The target is a DUF1893 domain-containing protein from Entotheonella, possibly just one domain of it.

Target sequence: MNESTLTMLRDGVPIFTSYGNWLHPLFELEDYLAEHPVQPEHLVLQDKIIGKAAALLINRLEFRTVKVGILSRPGEVVLKSHGIDYTYGQIVTWQDTYRKLALNYDRLPEIRKGGHV

Starting antibody Fv, with heavy (HC) and light (LC) chains each numbered sequentially: VH: EVQLQESGPSLVKPSQTLSLTCSVTGDSISSYHWSWIRKFPGNKLEYMGYIKYDGSARYHPSLKSRISITRDTSKNQYYLQLNSVTTEDTATYYCARYKKGYWGQGTSVTVSS VL: DIVLTQSPATLSVTPGDSVSLSCRASQSVIGLLHWYQQKSHESPRLLIKYATILLSGIPSRFSGSGSGTDFTLSINSVETEDFGMYFCQQSLGKPFTFGGGTKLEIK

Predicted structure:
Amino acid sequence: MNESTLTMLRDGVPIFTSYGNWLHPLFELEDYLAEHPVQPEHLVLQDKIIGKAAALLINRLEFRTVKVGILSRPGEVVLKSHGIDYTYGQIVTWQDTYRKLALNYDRLPEIRKGGHV
Amino acid sequence: EVQLQESGPSLVKPSQTLSLTCSVTGDSISSYHWSWIRKFPGNKLEYMGYIKYDGSARYHPSLKSRISITRDTSKNQYYLQLNSVTTEDTATYYCARYKKGYWGQGTSVTVSS
Amino acid sequence: DIVLTQSPATLSVTPGDSVSLSCRASQSVIGLLHWYQQKSHESPRLLIKYATILLSGIPSRFSGSGSGTDFTLSINSVETEDFGMYFCQQSLGKPFTFGGGTKLEIK
């Protein structure tokens, strides 16, 4: 079954779903939140892959509970430092890859569609 | 269709309080966040702050001591109050739906003695 | 505050030319960079959100690119209705900030 890349749940029931790649699901979610008065701190966010940029955006959107498929170590640092409750299926340490991208591209949040965590 | 309309004085004296009203039609203000943005002479834009759907507000830090954004949901209006104005507050003031393309037409305010 | 620097300040072109307007942020805004157009005597109009997403009703000759600190608004084959001011705005850091604008004018 094709699965969503990001789902926001209220009491286990999806109320927002995105199939986008990279950071686009979080951009769509931000637009949704601006048009729909829900309280992210009381909701659960499921995200297929969370890296550093996604974690920063998730915190900025005021989520307090996140379920992650694949979590990067830099993403985990952000979630922990902001007190966000999280679970994950896999954790990956792509420090050399992240460091190389950060050094060569000041755009680490631009993990390309189909190319990165 | 959402429409926003600013209203208030076009001239305010220094040290007074600037008070503006944004009247919203086409949507309930209790369902969304709503912004105040101003444009200074010389085309410089400043995001002043916004009021959230729950009535709490967020402000530009440089304005925090003298700005207030409030609402009256029964009138479907939200308000800007800017205390202790100076000539540097002369600008066109816009109300806008937070992070959307719905802006009011703007109201020109001059602060002059 | 995150400072957005737009260049050039003025861009004089002939209708039909293709142009690019630059917006540079003093620190990464990831992809939370938005472009507005303001014509004379009008309110600003949102053209592009999140660096690359064109709003409904905006002509396809407009496009956006970039992430992190460097962003570009491109207009392919400028039309007479496109002349006016263009502003970038970031929404990652608080306070939200705008660039100083680029004036697109007829040569």

All structures and binding effects here were computed, not measured in a lab.

The first variant was HC Y53D/LC S91R. In CDR-H2, Y53 lay against target P37 and hydrogen-bonded to the V38 backbone, while the backbone of S91, in CDR-L3, bonded to target R60. Against the starting design, the variant lost on predicted affinity. D53 still touched P37 but dropped the V38 bond, and R91 kept the R60 bond. A shorter side chain at 53, or a positive charge near R60, may have been the cost.

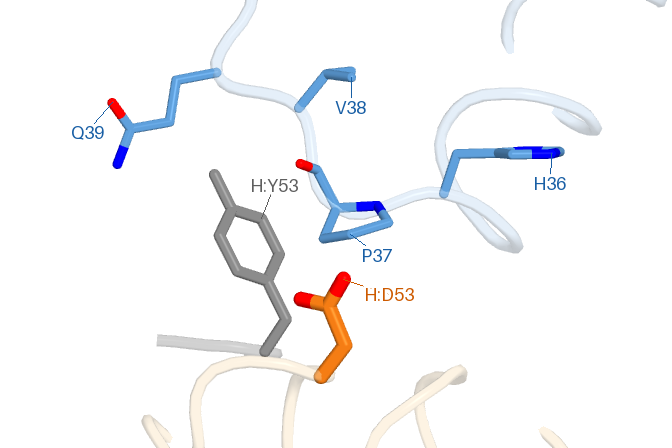
HC Y53D near target P37 and V38, with the old side chain gray, the new one orange and target residues blue. Only one of the repeated predictions is pictured each time, with dashes for its possible hydrogen bonds; some don't hold up in repeat predictions, and the text doesn't count them.

In HC H33Y/LC L32V/LC S91T, H33 (CDR-H1) had grazed target A34, L32 (CDR-L1) had rested on F27 and L57, and S91 had its backbone bond to R60. The prediction was an improvement, making this the running best. Y33 found no stable partner, V32 touched the target only lightly, T91 kept the bond, and LC Y50 lost hold of target D31. These contacts don't explain the gain.

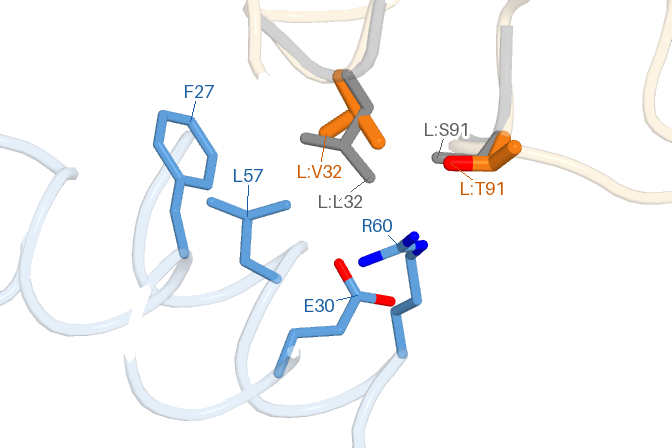
LC L32V/S91T with target F27, E30, L57 and R60.

LC I30V/T52R changed I30 (CDR-L1), which sat on target A53, L56 and L57, and T52 (CDR-L2), which brushed H24. The variant showed greatly reduced binding in the model. The antibody shifted, V30 moved onto target W22, L23 and A53, and R52 made no lasting contact. Valine may have been too short to hold both leucines.

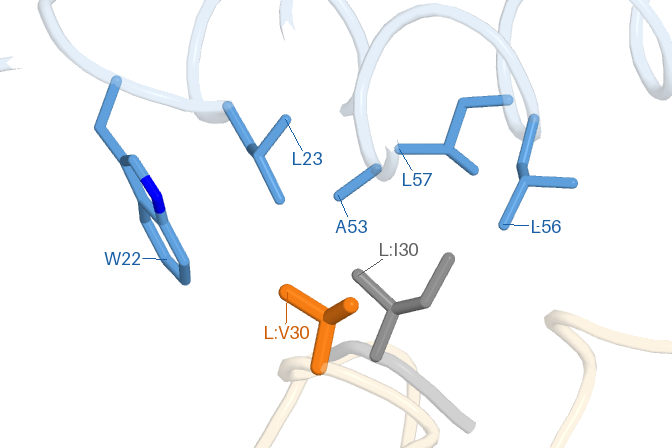
LC I30V with target W22, L23, A53, L56 and L57.

Next came HC K99P/LC G31M. K99, in CDR-H3, formed a salt bridge with target E30 but sat near the like-charged R60, and G31, in CDR-L1, hardly reached F27. Carrying both mutations, the binder was predicted to bind more strongly and became the running best. In a shifted pose, P99 skimmed A34 and M31 settled against W22 and F27. HC K100 switched its salt bridge from target E35 to D31, and LC Y50 regained its D31 hydrogen bond. Relieved repulsion and new hydrophobic contact could both have helped.

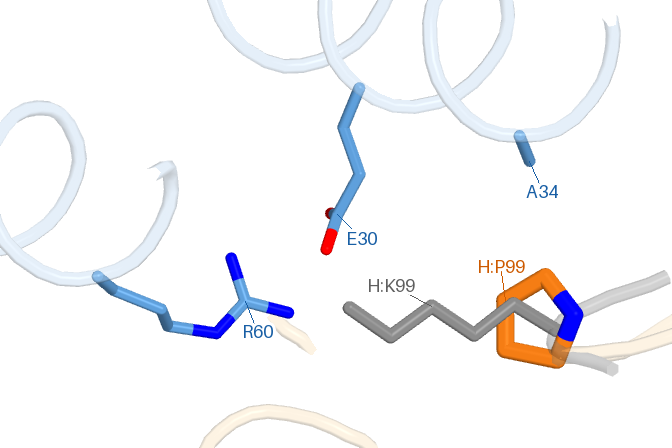
HC K99P with target E30, A34 and R60.

HC Y33F/LC Y50S altered Y33, which had no steady partner, and Y50 (CDR-L2), which lay on target F27 and E30 and hydrogen-bonded to E30 and D31. Against the running best, it lost heavily on predicted affinity. No reliable pose emerged. Serine lacks tyrosine's ring and reach, which makes Y50S the likelier culprit.

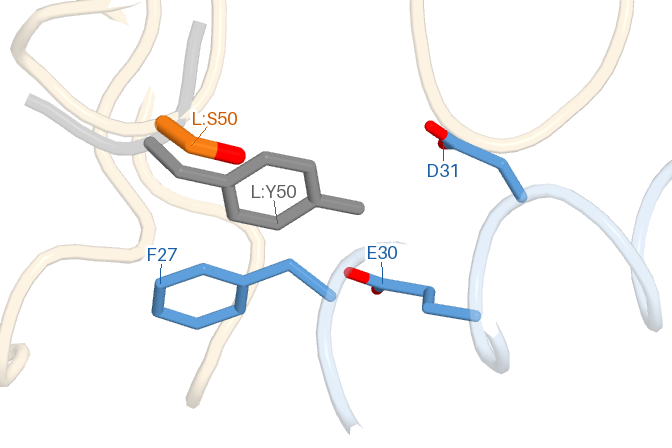
LC Y50S with target F27, E30 and D31.

In HC R97Y/LC M31W, R97 (CDR-H3) had just touched target E35, and M31 had covered W22 and F27. The computed result was a large regression. Y97 bonded to the A34 backbone, W31 left F27 for L23 and A53, and the displaced antibody lost both the HC K100 bridge and the LC Y50 bond to target D31. Rigid tryptophan perhaps fitted poorly where flexible methionine could adapt.

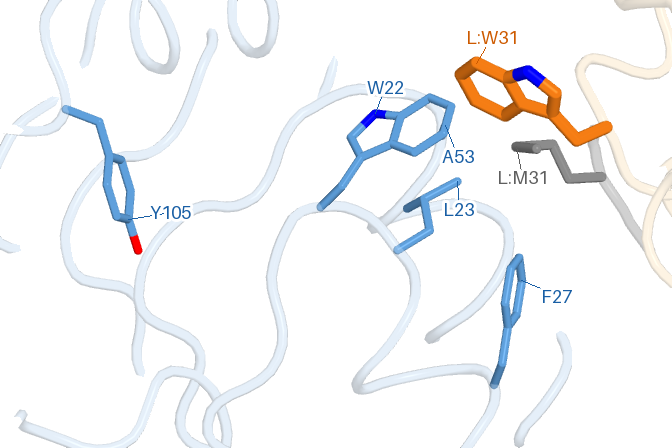
LC M31W with target W22, L23, F27, A53 and Y105.

HC Y53V/LC Y50P replaced the tyrosine on target P37 and the one spanning F27, E30 and D31. Predicted binding was sharply reduced, and the model could not place the antibody confidently. Both rings and both hydroxyls were gone, and proline may also have distorted CDR-L2.

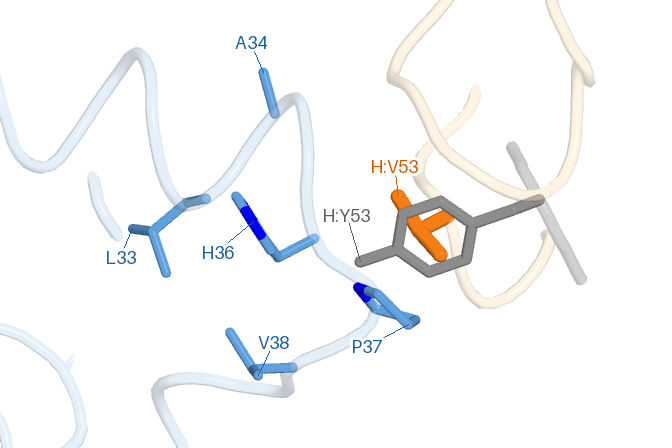
HC Y53V with target A34, H36, P37 and V38.

LC V32L/Y50N restored leucine at 32, where valine lightly touched target F27, E30, L57 and R60, and again replaced the tyrosine over F27, E30 and D31. The modelled interaction was far weaker than the running best's, with no dependable pose. The starting design had accommodated L32, so suspicion fell on N50, which can hydrogen-bond but has no ring to cover F27.

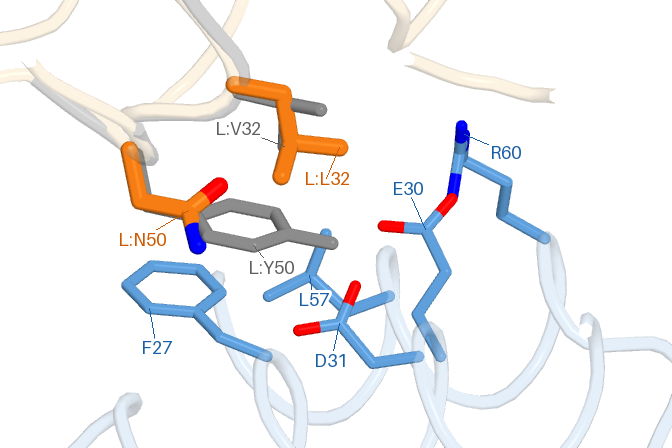
LC V32L/Y50N with target F27, E30, D31, L57 and R60.

LC V32K/T91Y changed that same valine and the threonine whose backbone bonded to target R60. It lost badly on predicted affinity. The pose was too uncertain to read, but lysine could have been repelled by R60, and tyrosine may have been too bulky.

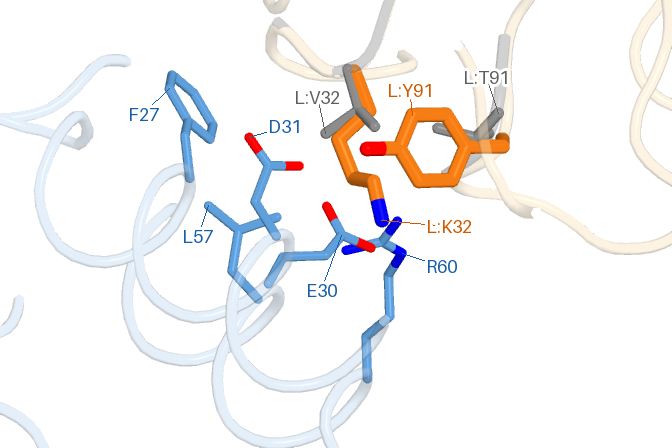
LC V32K/T91Y laid onto the earlier design's pose, with target F27, E30, L57 and R60.

In HC Y53L/HC K100R/LC S28D, Y53 had rested on target P37, K100 had paired with D31, and S28 (CDR-L1) had been free. The prediction was a steep regression. L53 stayed on P37, R100 bridged both E30 and D31, and D28 grazed H116. However, LC I30, M31 and Y50 lost contact with target L57, F27 and E30, respectively. The added charge pairing apparently could not make up for looser packing.

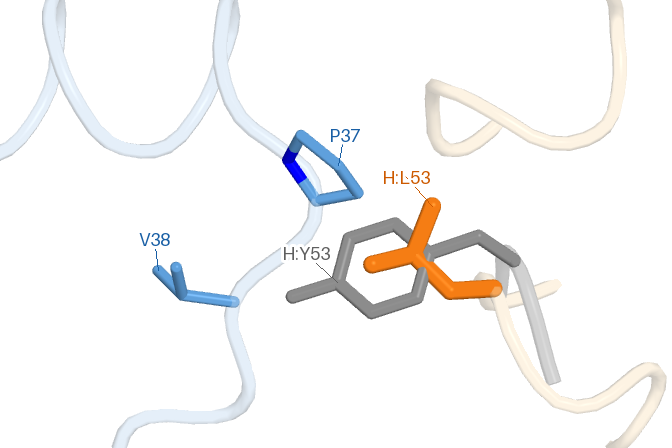
HC Y53L with target P37 and V38, the old binder laid onto the new pose.

LC S28R/I30L/I53F changed the unengaged S28, the I30 on target A53, L56 and L57, and I53 (CDR-L2), which brushed F27. The variant showed much lower predicted binding and no trustworthy pose. Leucine's different branching may have suited the patch less well, though either other mutation could have been responsible.

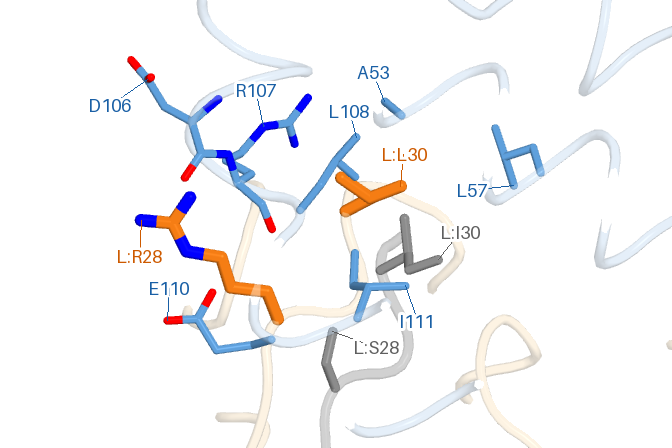
LC I30L/S28R with target A53, L57, D106, R107 and E110.

In HC A57T/LC L92F, A57 (CDR-H2) had no steady contact, while L92 (CDR-L3) leaned on target R60 and bonded to it through its backbone. The predicted interaction was stronger, and this became the running best. T57 stayed unengaged, while F92 kept the R60 contacts and added L57. LC V32 settled on R60, and LC Y50 gained packing on D31 but lost its E30 bond. The phenyl ring probably helped, since it can lie against both leucine and arginine, but it was not tested alone.

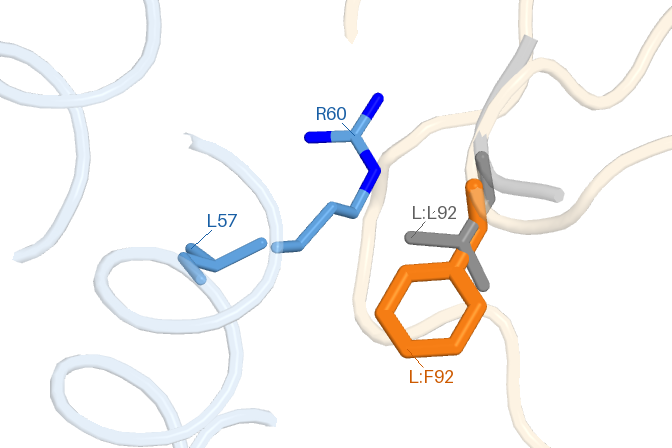
LC L92F with target L57 and R60.

HC Y32V/LC K49N replaced Y32 (CDR-H1), which lay on target E35, and framework K49, which formed a salt bridge with D31. It lost to the running best on predicted affinity. V32 contacted A34 and E35, N49 scarcely reached D31, and LC Y50 packed less, despite regaining its E30 bond. Losing a positive charge beside this acidic helix was a plausible cause.

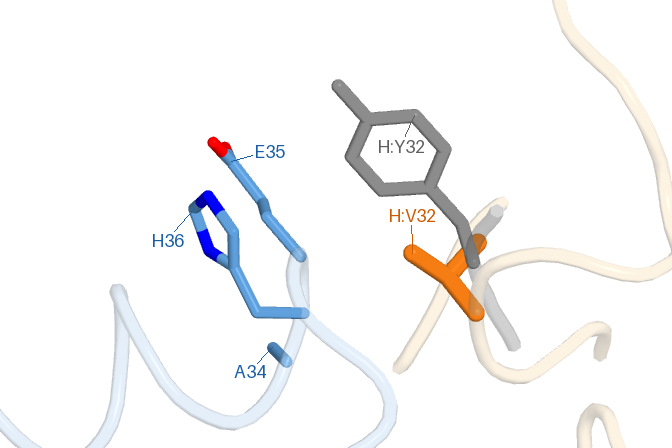
HC Y32V with target A34, E35 and H36.

In HC S31Y/LC T91W, S31 (CDR-H1) had skimmed target E35, and T91 had its backbone bond to R60. The computed outcome was a major regression. Y31 reached P37 and W91 kept the bond, but HC K100 and LC Y50 lost their polar links to target D31. Either ring may have pushed the interface out of register, and every large residue tried at 91 had been in a losing variant.

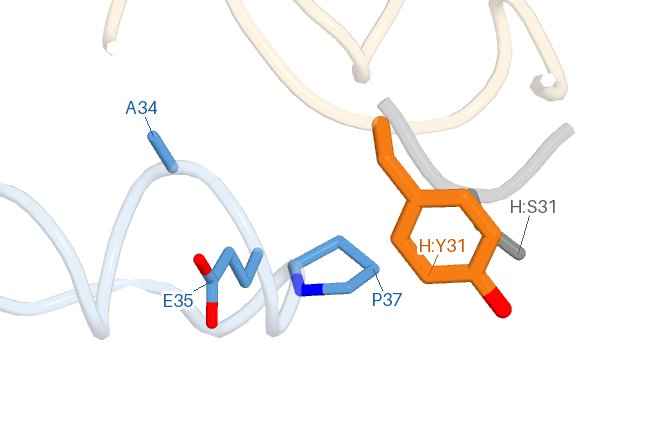
HC S31Y with target A34, E35 and P37.

LC S28E/I30A changed the free S28 and the isoleucine on target A53, L56 and L57. Predicted binding was reduced. The pose moved, with E28 on L56, A30 holding only L57, and LC Y50 losing its grip on D31. Alanine probably underfilled the hydrophobic patch, with E28 perhaps compensating in part.

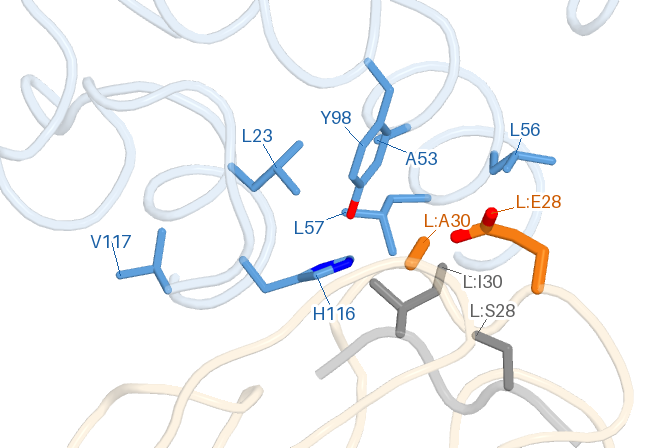
LC I30A/S28E with target A53, L56, L57 and H116.

LC V32R/Y50M/F92Y altered V32 on target R60, Y50 on F27, E30 and D31, and F92 on L57 and R60. The modelled interaction was far weaker, and no convincing pose was found. Another positive charge beside R60 and the loss of Y50 were both likely liabilities, so this said little about Y92.

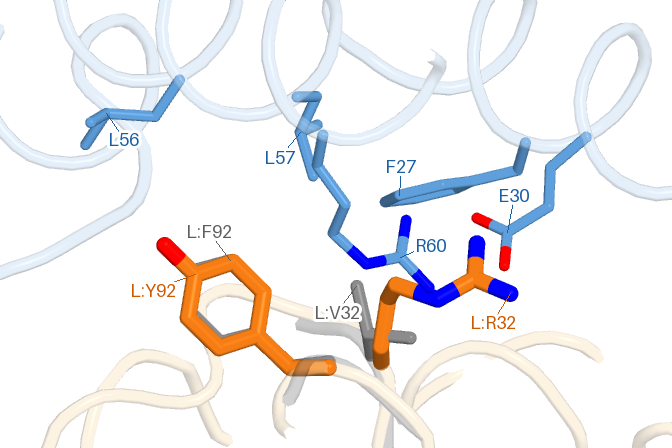
LC F92Y/V32R laid onto the earlier design's pose, with target F27, E30, L57 and R60.

The overall best carried HC H33Y/A57T/K99P and LC G31M/L32V/S91T/L92F. It was predicted to bind far better than the start, with a confidently modelled interface.

Final sequences: VH: EVQLQESGPSLVKPSQTLSLTCSVTGDSISSYYWSWIRKFPGNKLEYMGYIKYDGSTRYHPSLKSRISITRDTSKNQYYLQLNSVTTEDTATYYCARYPKGYWGQGTSVTVSS VL: DIVLTQSPATLSVTPGDSVSLSCRASQSVIMVLHWYQQKSHESPRLLIKYATILLSGIPSRFSGSGSGTDFTLSINSVETEDFGMYFCQQTFGKPFTFGGGTKLEIK

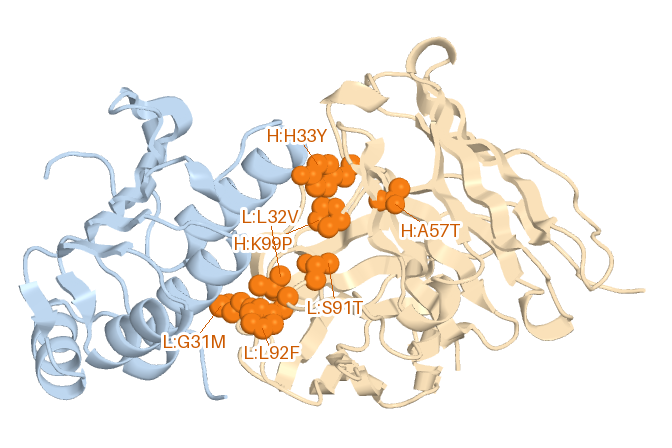
The final complex, with the target pale blue, the binder pale orange and side chains that differ from the start as orange spheres.

The predictions favored hydrophobic cover for the target's helices: isoleucine at LC 30 on A53, L56 and L57, methionine at LC 31 on W22 and F27, and phenylalanine at LC 92 on L57 and R60. They also favored tyrosines at LC 50, across target F27, E30 and D31, and at HC 53, on P37. The acidic stretch suited positive partners, with LC K49 and HC K100 on target D31, and HC R97 alongside Y32 on E35. Near target R60, small uncharged residues at LC 32 and 91 did best, with the backbones of LC 91 and 92 supplying hydrogen bonds.

The things to avoid were positive charge close to R60, bulky rings at LC 31 or 91, and replacing LC I30, LC Y50 or HC Y53. Since mutations always came in groups, each of these preferences is an inference from the pattern across variants.